# Editing a minibinder against a Priestia DUF4937 protein

The starting design was an 87-residue minibinder modelled against a DUF4937 domain-containing protein from Priestia, possibly just one domain of it.

Target sequence: MIMLIKVINSFVKQDKRYAFSYSQKHWSALAHIEGFLGQFGGWNIVEPTDACIIGIWKDTDSYRSFMNDVHDDIFYKNGQKASYDKLETTLSSNGQFVKGIYHHTRSSIVGANYMMITSISHNNHNKSLIPFTLISERDRCLSTFVFADEHTSTFISLFGYAPPDATKHVLQKNKIPVQQQNIYKLEKEWTVLQTFSS

Starting binder sequence: MKPTKNEIIAYMDVNVHYHGFNPQTMSVDDPEQRELLEAIKKELGVDLTVEELLAMLKENTSDDSTTKRFEFDKDGNLTKGDPDDYF

A model of the two together, with the target as the first chain:
Amino acid sequence: MIMLIKVINSFVKQDKRYAFSYSQKHWSALAHIEGFLGQFGGWNIVEPTDACIIGIWKDTDSYRSFMNDVHDDIFYKNGQKASYDKLETTLSSNGQFVKGIYHHTRSSIVGANYMMITSISHNNHNKSLIPFTLISERDRCLSTFVFADEHTSTFISLFGYAPPDATKHVLQKNKIPVQQQNIYKLEKEWTVLQTFSS
Amino acid sequence: MKPTKNEIIAYMDVNVHYHGFNPQTMSVDDPEQRELLEAIKKELGVDLTVEELLAMLKENTSDDSTTKRFEFDKDGNLTKGDPDDYF
């Protein structure tokens, strides 16, 4: 299934972290939006001013309808804009779900306590294939959301009980041009899922 | 271990982009692109032909244009809309 993946990176000064975390609770309205599949996020475990939020949508049309019709009522009415200092957002319409221990997006999001986001630059100097097994610990990875564009391939790997081990050094040893790798502790109160059961 | 359809598509999509190709414009008639698809097929251990693999990739990757209130370039920079509001 092809999905739209929204990645939000927020810079949040220390004195705003409480307000930022509180305002994430107001996105519970997403649970009723047509085509919304899930939203989750948390704080970087080593950079306390870095918040990351992942939104998963069935398709671009559903996402566009939400942004045009609903987003501003939630965003402005709840003071969200004042809760962060910088924002960077990307959209990818070619997102893929790759099963791990869990076979479904919903169960993976519910079970996740950590996520690791790995970005790999495209340079065409290396003819080797990217081995997904080097990106994350296969025995512990609940699942992975994967997307690629002209410059970067991104892996959002979900983990349960314990934080994952970084794999950047293994990737670098294998001449894979890792752009960055960040680990986030997920805030369960930021998680929003569709209201229907599966 | 047999990969799922989604695992096949994700692996191809990542590696095609990593090697500097666009899934939508790729051709099995280009020797370099065929060689890459053959390498991907071998690594995945699948019985599909490279023609079938590329067709599957094209069907499951899109060049759809979308009308968006907010738009971003390839580096993640906002090109349409107020960047402070794109939450």
């Amino acid at each position: 299934m092809i999905m739209l993946i929204k990645v939000i990176n927020s810079f949040v000064k220390q004195d705003k972290r409480y307000a930022f975390s509180y305002s994430q609770k107001h996105w519970s309205a997403l649970a009723h939006i047509e085509g919304f599949l899930g939203q989750f996020g948390g704080w970087n475990i080593v950079e306390p001013t870095d918040a990351c939020i992942i939104g998963i949508w069935k398709d671009t049309d559903s996402y566009r309808s939400f942004m045009n019709d609903v987003h501003d009522d939630i965003f402005y009415k709840n003071g969200q804009k004042a809760s962060y200092d910088k924002l960077e957002t990307t959209l990818s319409s070619n997102g893929q779900f790759v099963k791990g221990i869990y076979h479904h997006t919903r169960s993976s999001i519910v079970g996740a306590n950590y996520m690791m986001i790995t970005s790999i630059s495209h340079n065409n100097h290396n003819k080797s294939l990217i081995p997904f097994t080097l990106i994350s610990e296969r025995d512990r990875c609940l699942s992975t959301f994967v997307f690629a564009d002209e410059h970067t391939s991104t892996f959002i790997s979900l983990f349960g009980y314990a934080p994952p081990d970084a794999t950047k050094h293994v990737l670098q040893k294998n001449k894979i041009p890792v752009q960055q790798q960040n680990i986030y502790k997920l805030e369960k109160e930021w998680t929003v899922l569709q209201t229907f059961s599966s | 271990m047999k990969p799922t359809k989604n695992e096949i598509i994700a692996y191809m999509d990542v590696n095609v982009h990593y090697h500097g190709f666009n899934p939508q414009t790729m051709s099995v008639d280009d020797p370099e692109q065929r060689e890459l698809l053959e390498a991907i097929k071998k690594e995945l251990g699948v019985d599909l032909t490279v023609e079938e693999l590329l067709a599957m990739l094209k069907e499951n990757t899109s060049d759809d244009s979308t009308t968006k209130r907010f738009e971003f370039d390839k580096d993640g920079n906002l090109t349409k809309g107020d960047p402070d509001d794109y939450f």

The binder's first helix lay across the target, with V14 against target S153 and F155, N15 hydrogen-bonded to the backbone of target I130, and H17 and Y18 beside target H122. At the binder's far end, F87 sat among target residues including F20, W27 and F75.

All structures and binding outcomes here were computed, and none was measured. Each mutant was built from the working design, the best so far, and compared with it. Edits always refer to binder residues.

## N15Q

N15 rested on target L129 and hydrogen-bonded to the I130 backbone. With glutamine there, predicted binding was much weaker. The mutant could not be placed reliably on the target. Glutamine keeps the amide but adds a carbon, which probably put it out of register with that backbone.

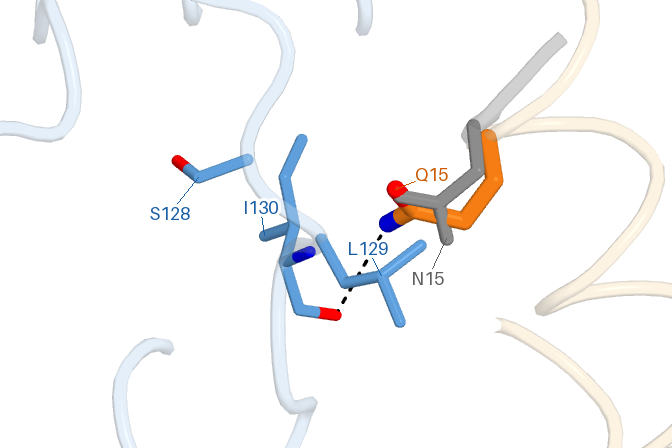
N15Q near target S128, L129 and I130, with the old side chain gray, the new one orange and target residues blue. These views use one predicted model apiece and draw its polar contacts as dashes; a bond that most other predictions lack is treated as absent in the text.

## I9N, Y18V and K74R

I9 lay against target Q96, Y18 covered target I120, H122, I130 and P177, and K74 grazed target E150. This mutant was far inferior by the score, and its placement was uncertain. Valine could hardly cover what the tyrosine ring had, though any of the edits may have contributed.

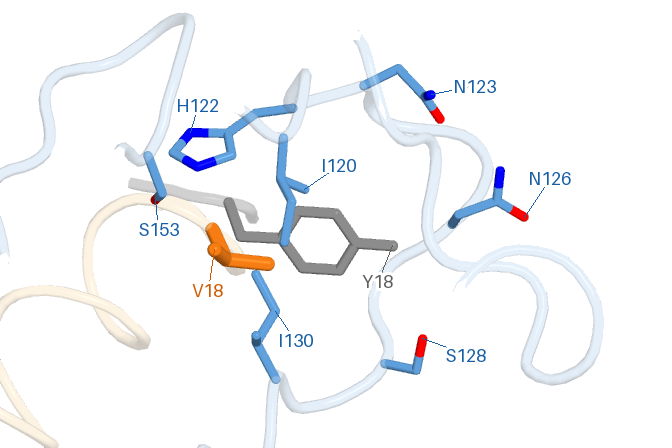
Y18V with target I120, H122 and I130.

## Y11F, V14L and T67V

Y11 touched target L129, V14 met target S153 and F155, and T67 leaned on target R64. Predicted binding fell sharply, and no dependable complex emerged. These conservative-looking edits removed two hydroxyls and enlarged an interface side chain, but their effects could not be separated.

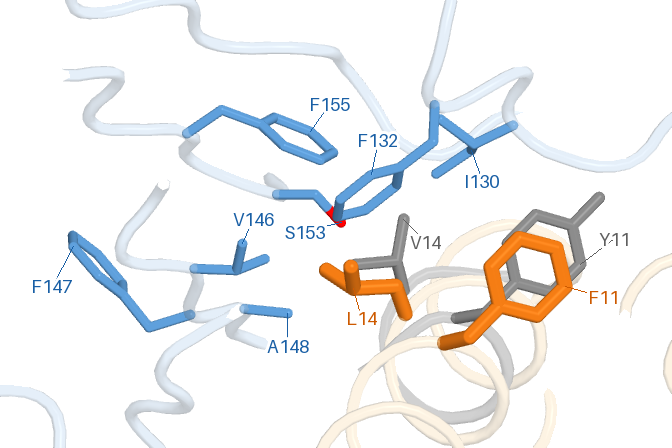
V14L and Y11F among target I130, F132, S153 and F155.

## T67D

T67, in a binder loop, lay against target R64. The aspartate mutant was far superior by the score and became the working design.

The binder shifted, leaving D67 only brushing target T90, L91 and D149. Binder M1 reached target R138, E7 reached target F132, and Y11 hydrogen-bonded to the target I130 backbone, while some contacts of D13, Y18 and H19 disappeared. The gain probably came from this reseating more than from any contact of the aspartate.

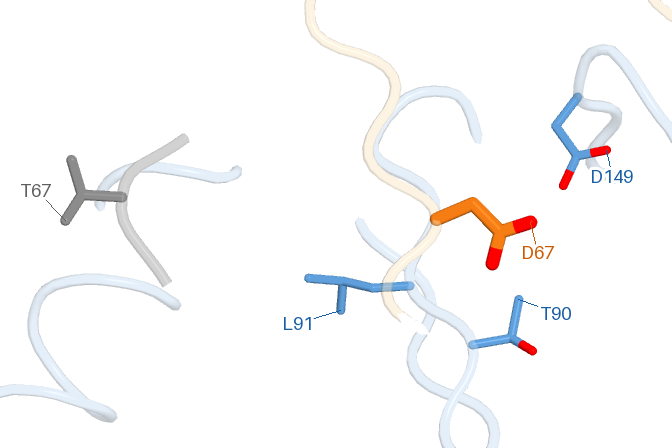
T67D near target T90, L91 and D149, with the old binder overlaid on the new pose.

## H17I

H17 lay against target A148 and D149, and its backbone hydrogen-bonded to target H122. Isoleucine made predicted binding far weaker, with no trustworthy placement. A branched, nonpolar side chain may fit poorly where a flat, polar ring had bordered an aspartate.

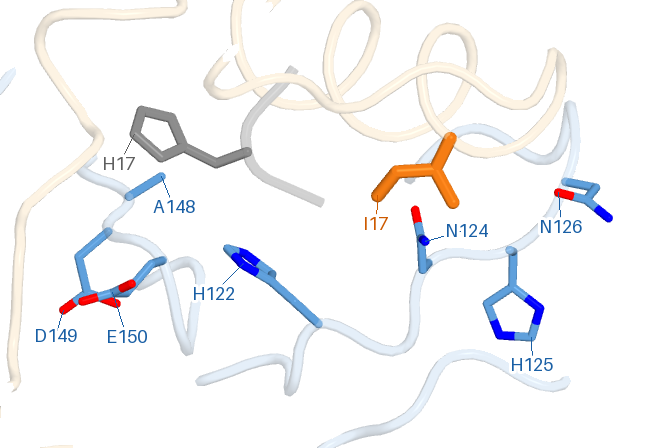
H17I beside target H122, A148 and D149.

## H17G

This edit removed the same histidine's side chain altogether. The mutant was inferior by the score. G17 kept the backbone bond to target H122 but lost touch with A148 and D149, and new contacts from binder D82, D84 and D85 did not compensate. The ring therefore seemed useful, although an empty space cost less than isoleucine had.

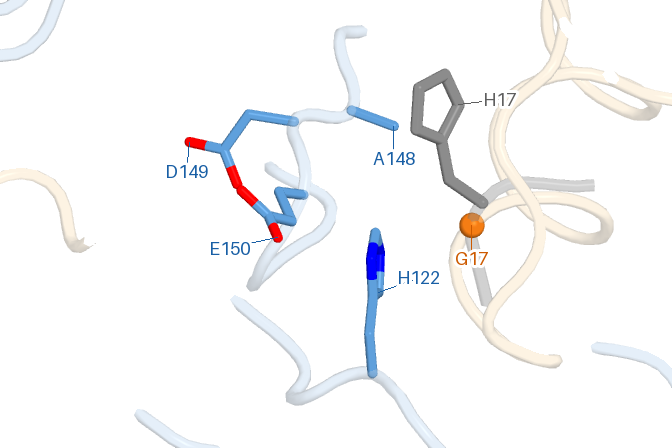
H17G beside target H122, A148 and D149.

## M1F, N15Q and Y18E

M1 touched target R138, N15 bonded to the target I130 backbone, and Y18 lay against target H122, N123, I130 and P177. Predicted binding was much weaker, and the binder's position was unresolved. N15Q had been costly alone and might suffice to explain this, though glutamate also put a charge on a partly nonpolar patch.

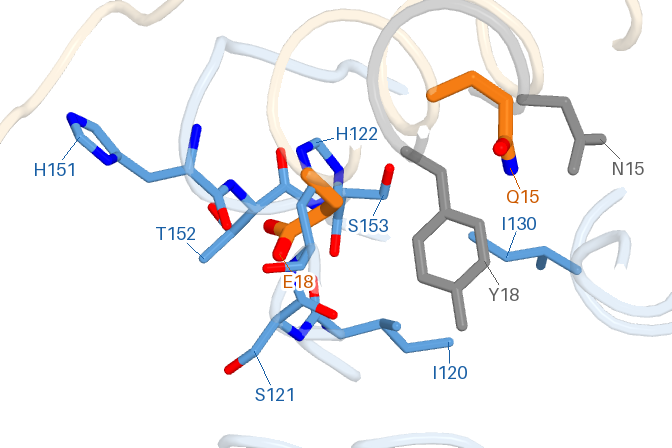
Y18E and N15Q near target I120, H122 and I130.

## D67L, D84W and F87Y

D67 skimmed target T90, L91 and D149, D84 skimmed target D72 and Y76, and F87 was surrounded by target residues including F20, W27 and F75. The mutant was about level by the score and was not kept.

L67 met target F147 and D149, W84 found no lasting partner, and Y87 lay against target R64, outside the old pocket. Binder F70 gained a backbone bond to target T89. Either gains offset losses, or the pocket mattered less than it appeared to.

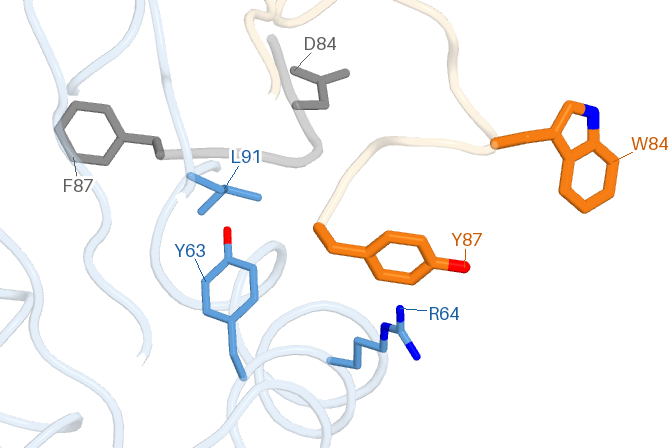
F87Y and D84W with target Y63, R64 and L91.

## F72M

F72, on the binder's strand, rested against target K86 and L87. Methionine left predicted binding essentially unchanged, so phenylalanine stayed. M72 paired with L87 backbone to backbone, a bond that needs no aromatic ring, which may explain the tolerance.

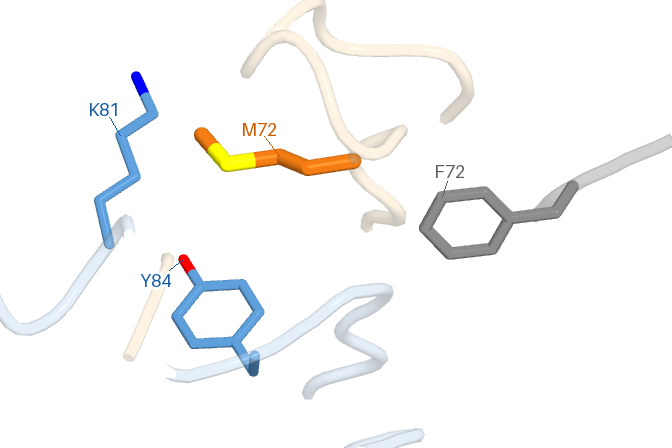
F72M with target K81 and Y84.

## P83T

P83 sat in a loop without consistent target contact. Threonine there was far inferior by the score. T83 just reached target L87, and the binder moved, losing the contacts of M1 with target R138, N6 with F97 and E7 with F132. Proline restricts the backbone, so it may have helped indirectly by shaping the loop.

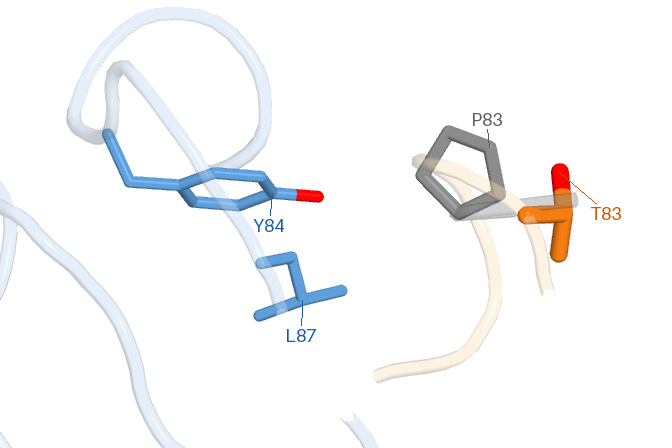
P83T near target Y84 and L87.

## V14Y, S62Q and T66F

V14 nestled against target I130, S153 and F155, the S62 backbone bonded to target N94, and T66 grazed target L91 and S92. Predicted binding dropped steeply, leaving no credible arrangement. Tyrosine may have overfilled the valine's site, but all three side chains had grown.

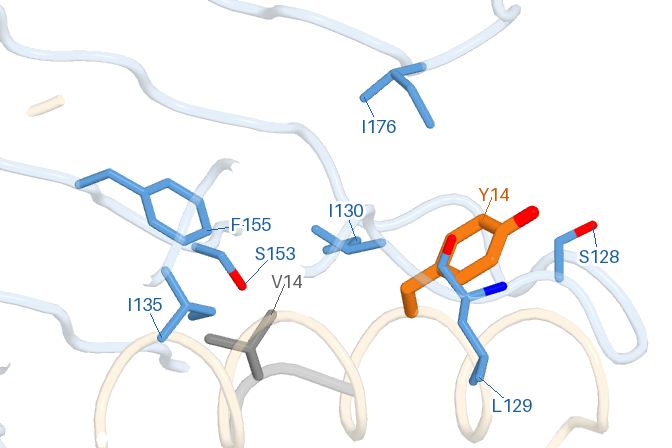
V14Y among target I130, S153 and F155.

## A10P, E43R and T61I

A10 touched target Q96, E43 touched target L129, and T61 touched target N94. By the score this mutant was far inferior, and it could not be positioned with confidence. Proline inside the first helix was a plausible cause, since it breaks helical hydrogen bonding, but it was not tested alone.

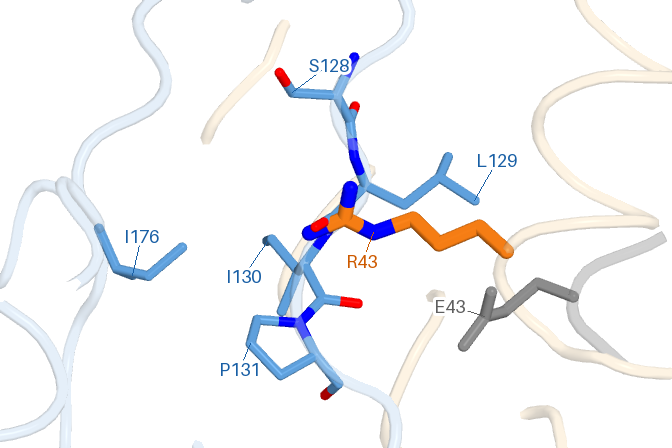
E43R near target S128, L129 and I130.

## G20D, I40Y and F72L

G20 and I40 made glancing contact with target N124 and L129, respectively, while F72 rested on target K86 and L87. Predicted binding was far weaker, with no reliable model of the complex. The old contacts offered little explanation, though replacing a loop glycine or enlarging I40 might have disturbed the binder's fold.

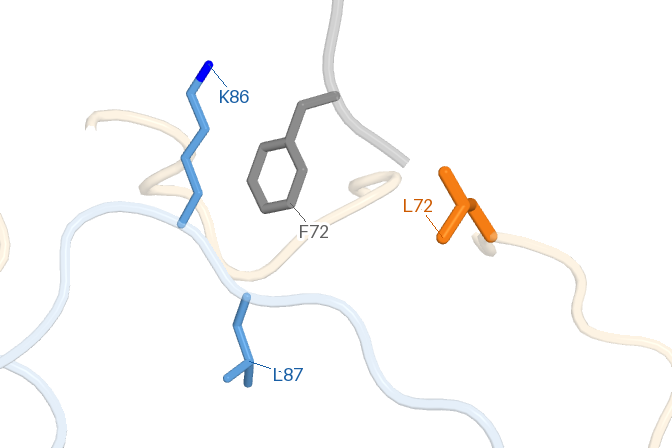
F72L beside target K86 and L87.

## Y11W

Y11 lay against target F132 and I135 and hydrogen-bonded to the I130 backbone. Tryptophan proved far inferior by the score, and the binder found no convincing seat. The larger ring lacks tyrosine's hydroxyl, so it probably could not reproduce both the fit and the bond.

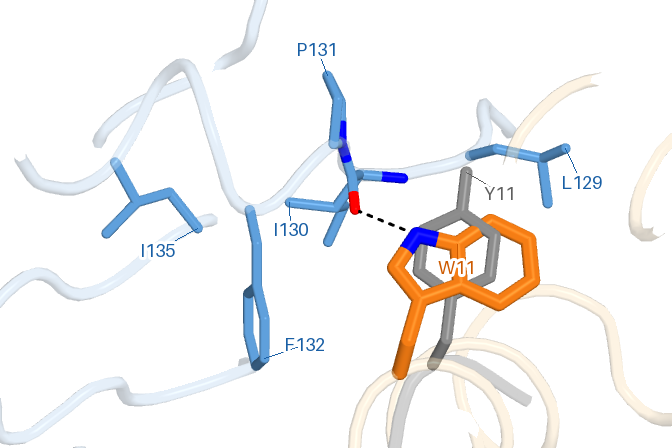
Y11W among target I130, F132 and I135.

## E7D, H17L and F87N

E7 touched target V98 and F132, hydrogen-bonded to S136 and formed a salt bridge with R138. H17 bordered target A148 and D149, and F87 filled its largely nonpolar pocket. Predicted binding weakened greatly, and the placement was unreliable. Aspartate may have been too short for E7's partners, and leucine resembled the costly isoleucine at 17, but neither was isolated.

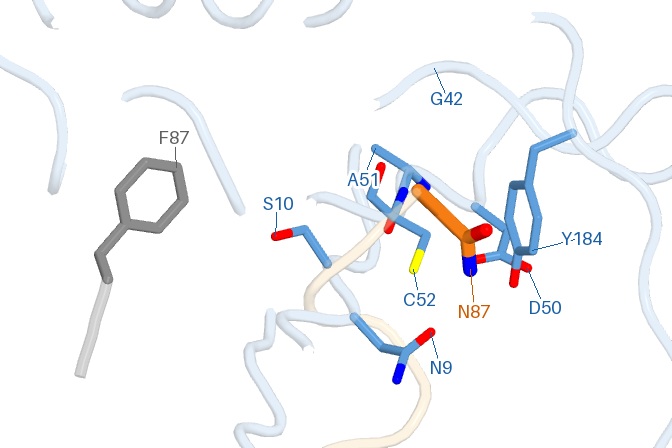
F87N with target N9, S10, D50 and C52.

## N15S, E35R and D67E

N15 bonded to the target I130 backbone, E35 brushed target K127, and D67 brushed target T90, L91 and D149. The mutant was far inferior by the score and had no well-defined position. Serine may have fallen short of the backbone, or arginine may have repelled K127, but the cause remained open.

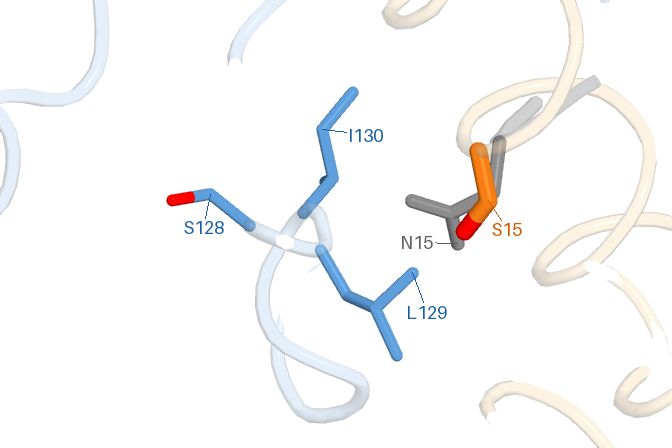
N15S beside target S128, L129 and I130.

## D13M, K42E and D67T

D13 lightly touched target N94 and A148, K42 had no persistent target partner, and D67 lightly touched target T90, L91 and D149. Predicted binding was stronger, and this mutant became the working design.

M13 lay against target Q96, V146 and F147, the restored T67 hydrogen-bonded to target D149, and E42 stayed clear of the target. Methionine plausibly suited that largely nonpolar patch, and threonine replaced a like charge near D149, although no edit could be credited alone. Aspartate at 67 was evidently dispensable in this setting.

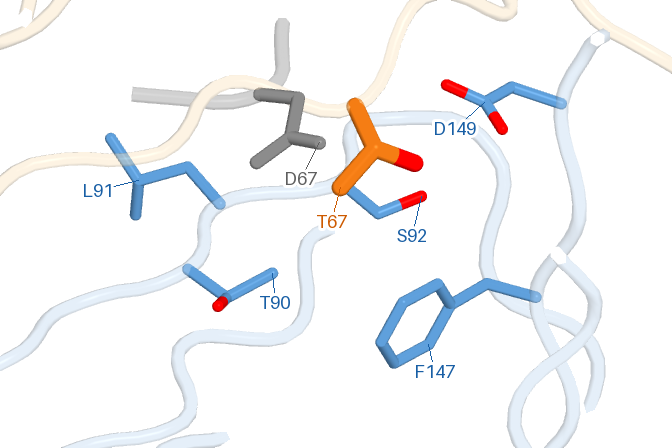
D67T with target T90, L91, F147 and D149.

## K2W

The K2 backbone hydrogen-bonded to target R138. With tryptophan, predicted binding was about the same, so the edit was not carried forward. W2 only grazed R138, and binder M1 lost contact with it, suggesting that these terminal contacts contributed little.

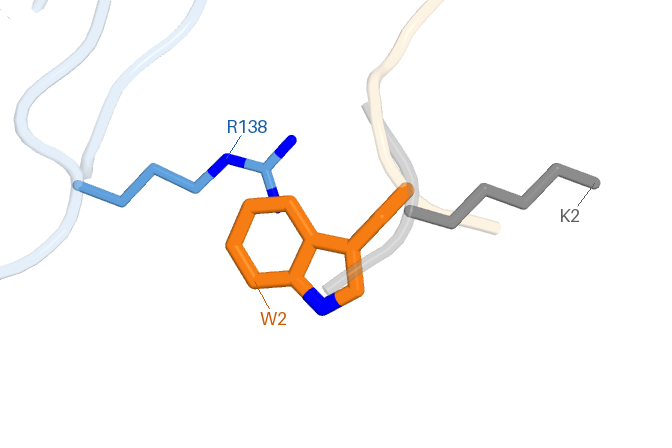
K2W beside target R138.

## The final design

The best design overall was the D13M, K42E and D67T mutant. Because position 67 had reverted, it differed from the start only by D13M and K42E, yet its predicted binding was far stronger and its interface was confidently modelled.

Final binder sequence: MKPTKNEIIAYMMVNVHYHGFNPQTMSVDDPEQRELLEAIKEELGVDLTVEELLAMLKENTSDDSTTKRFEFDKDGNLTKGDPDDYF

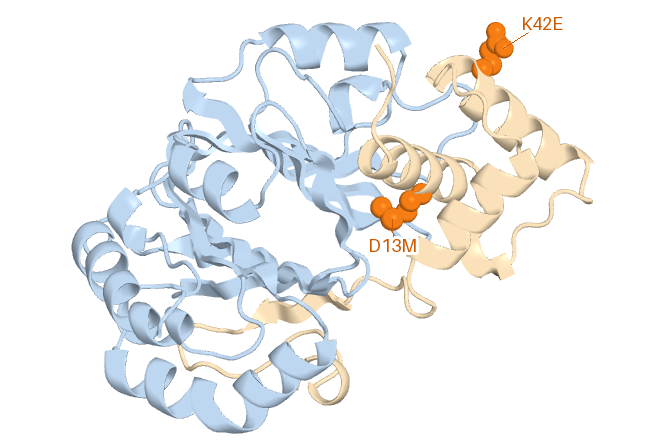
The final complex, with the target pale blue, the binder pale orange and side chains differing from the start as orange spheres.

## What this target wants from a binder

The predictions favored a closely fitted first helix. Single edits gave the clearest support for binder Y11 against target F132 and I135, N15 at the target I130 backbone, and H17 beside target A148 and D149. With less direct evidence, they favored a long acidic residue at 7 for target R138, a flexible nonpolar one at 13 for V146 and F147, a small nonpolar one at 14 for F155, and an aromatic ring at 18 for I120, I130 and P177.

The final model also paired the backbones of binder K68, F70, F72 and K74 with target L91, T89, L87 and D85, while binder T67 bonded to target D149. Positions 2 and 72 each tolerated a substitution, and binder F87 ended up touching only target M67, so its original pocket appeared optional.

The predictions argued against enlarging Y11 or N15, making H17 aliphatic or removing its side chain, and replacing P83, whose value was invisible from its contacts.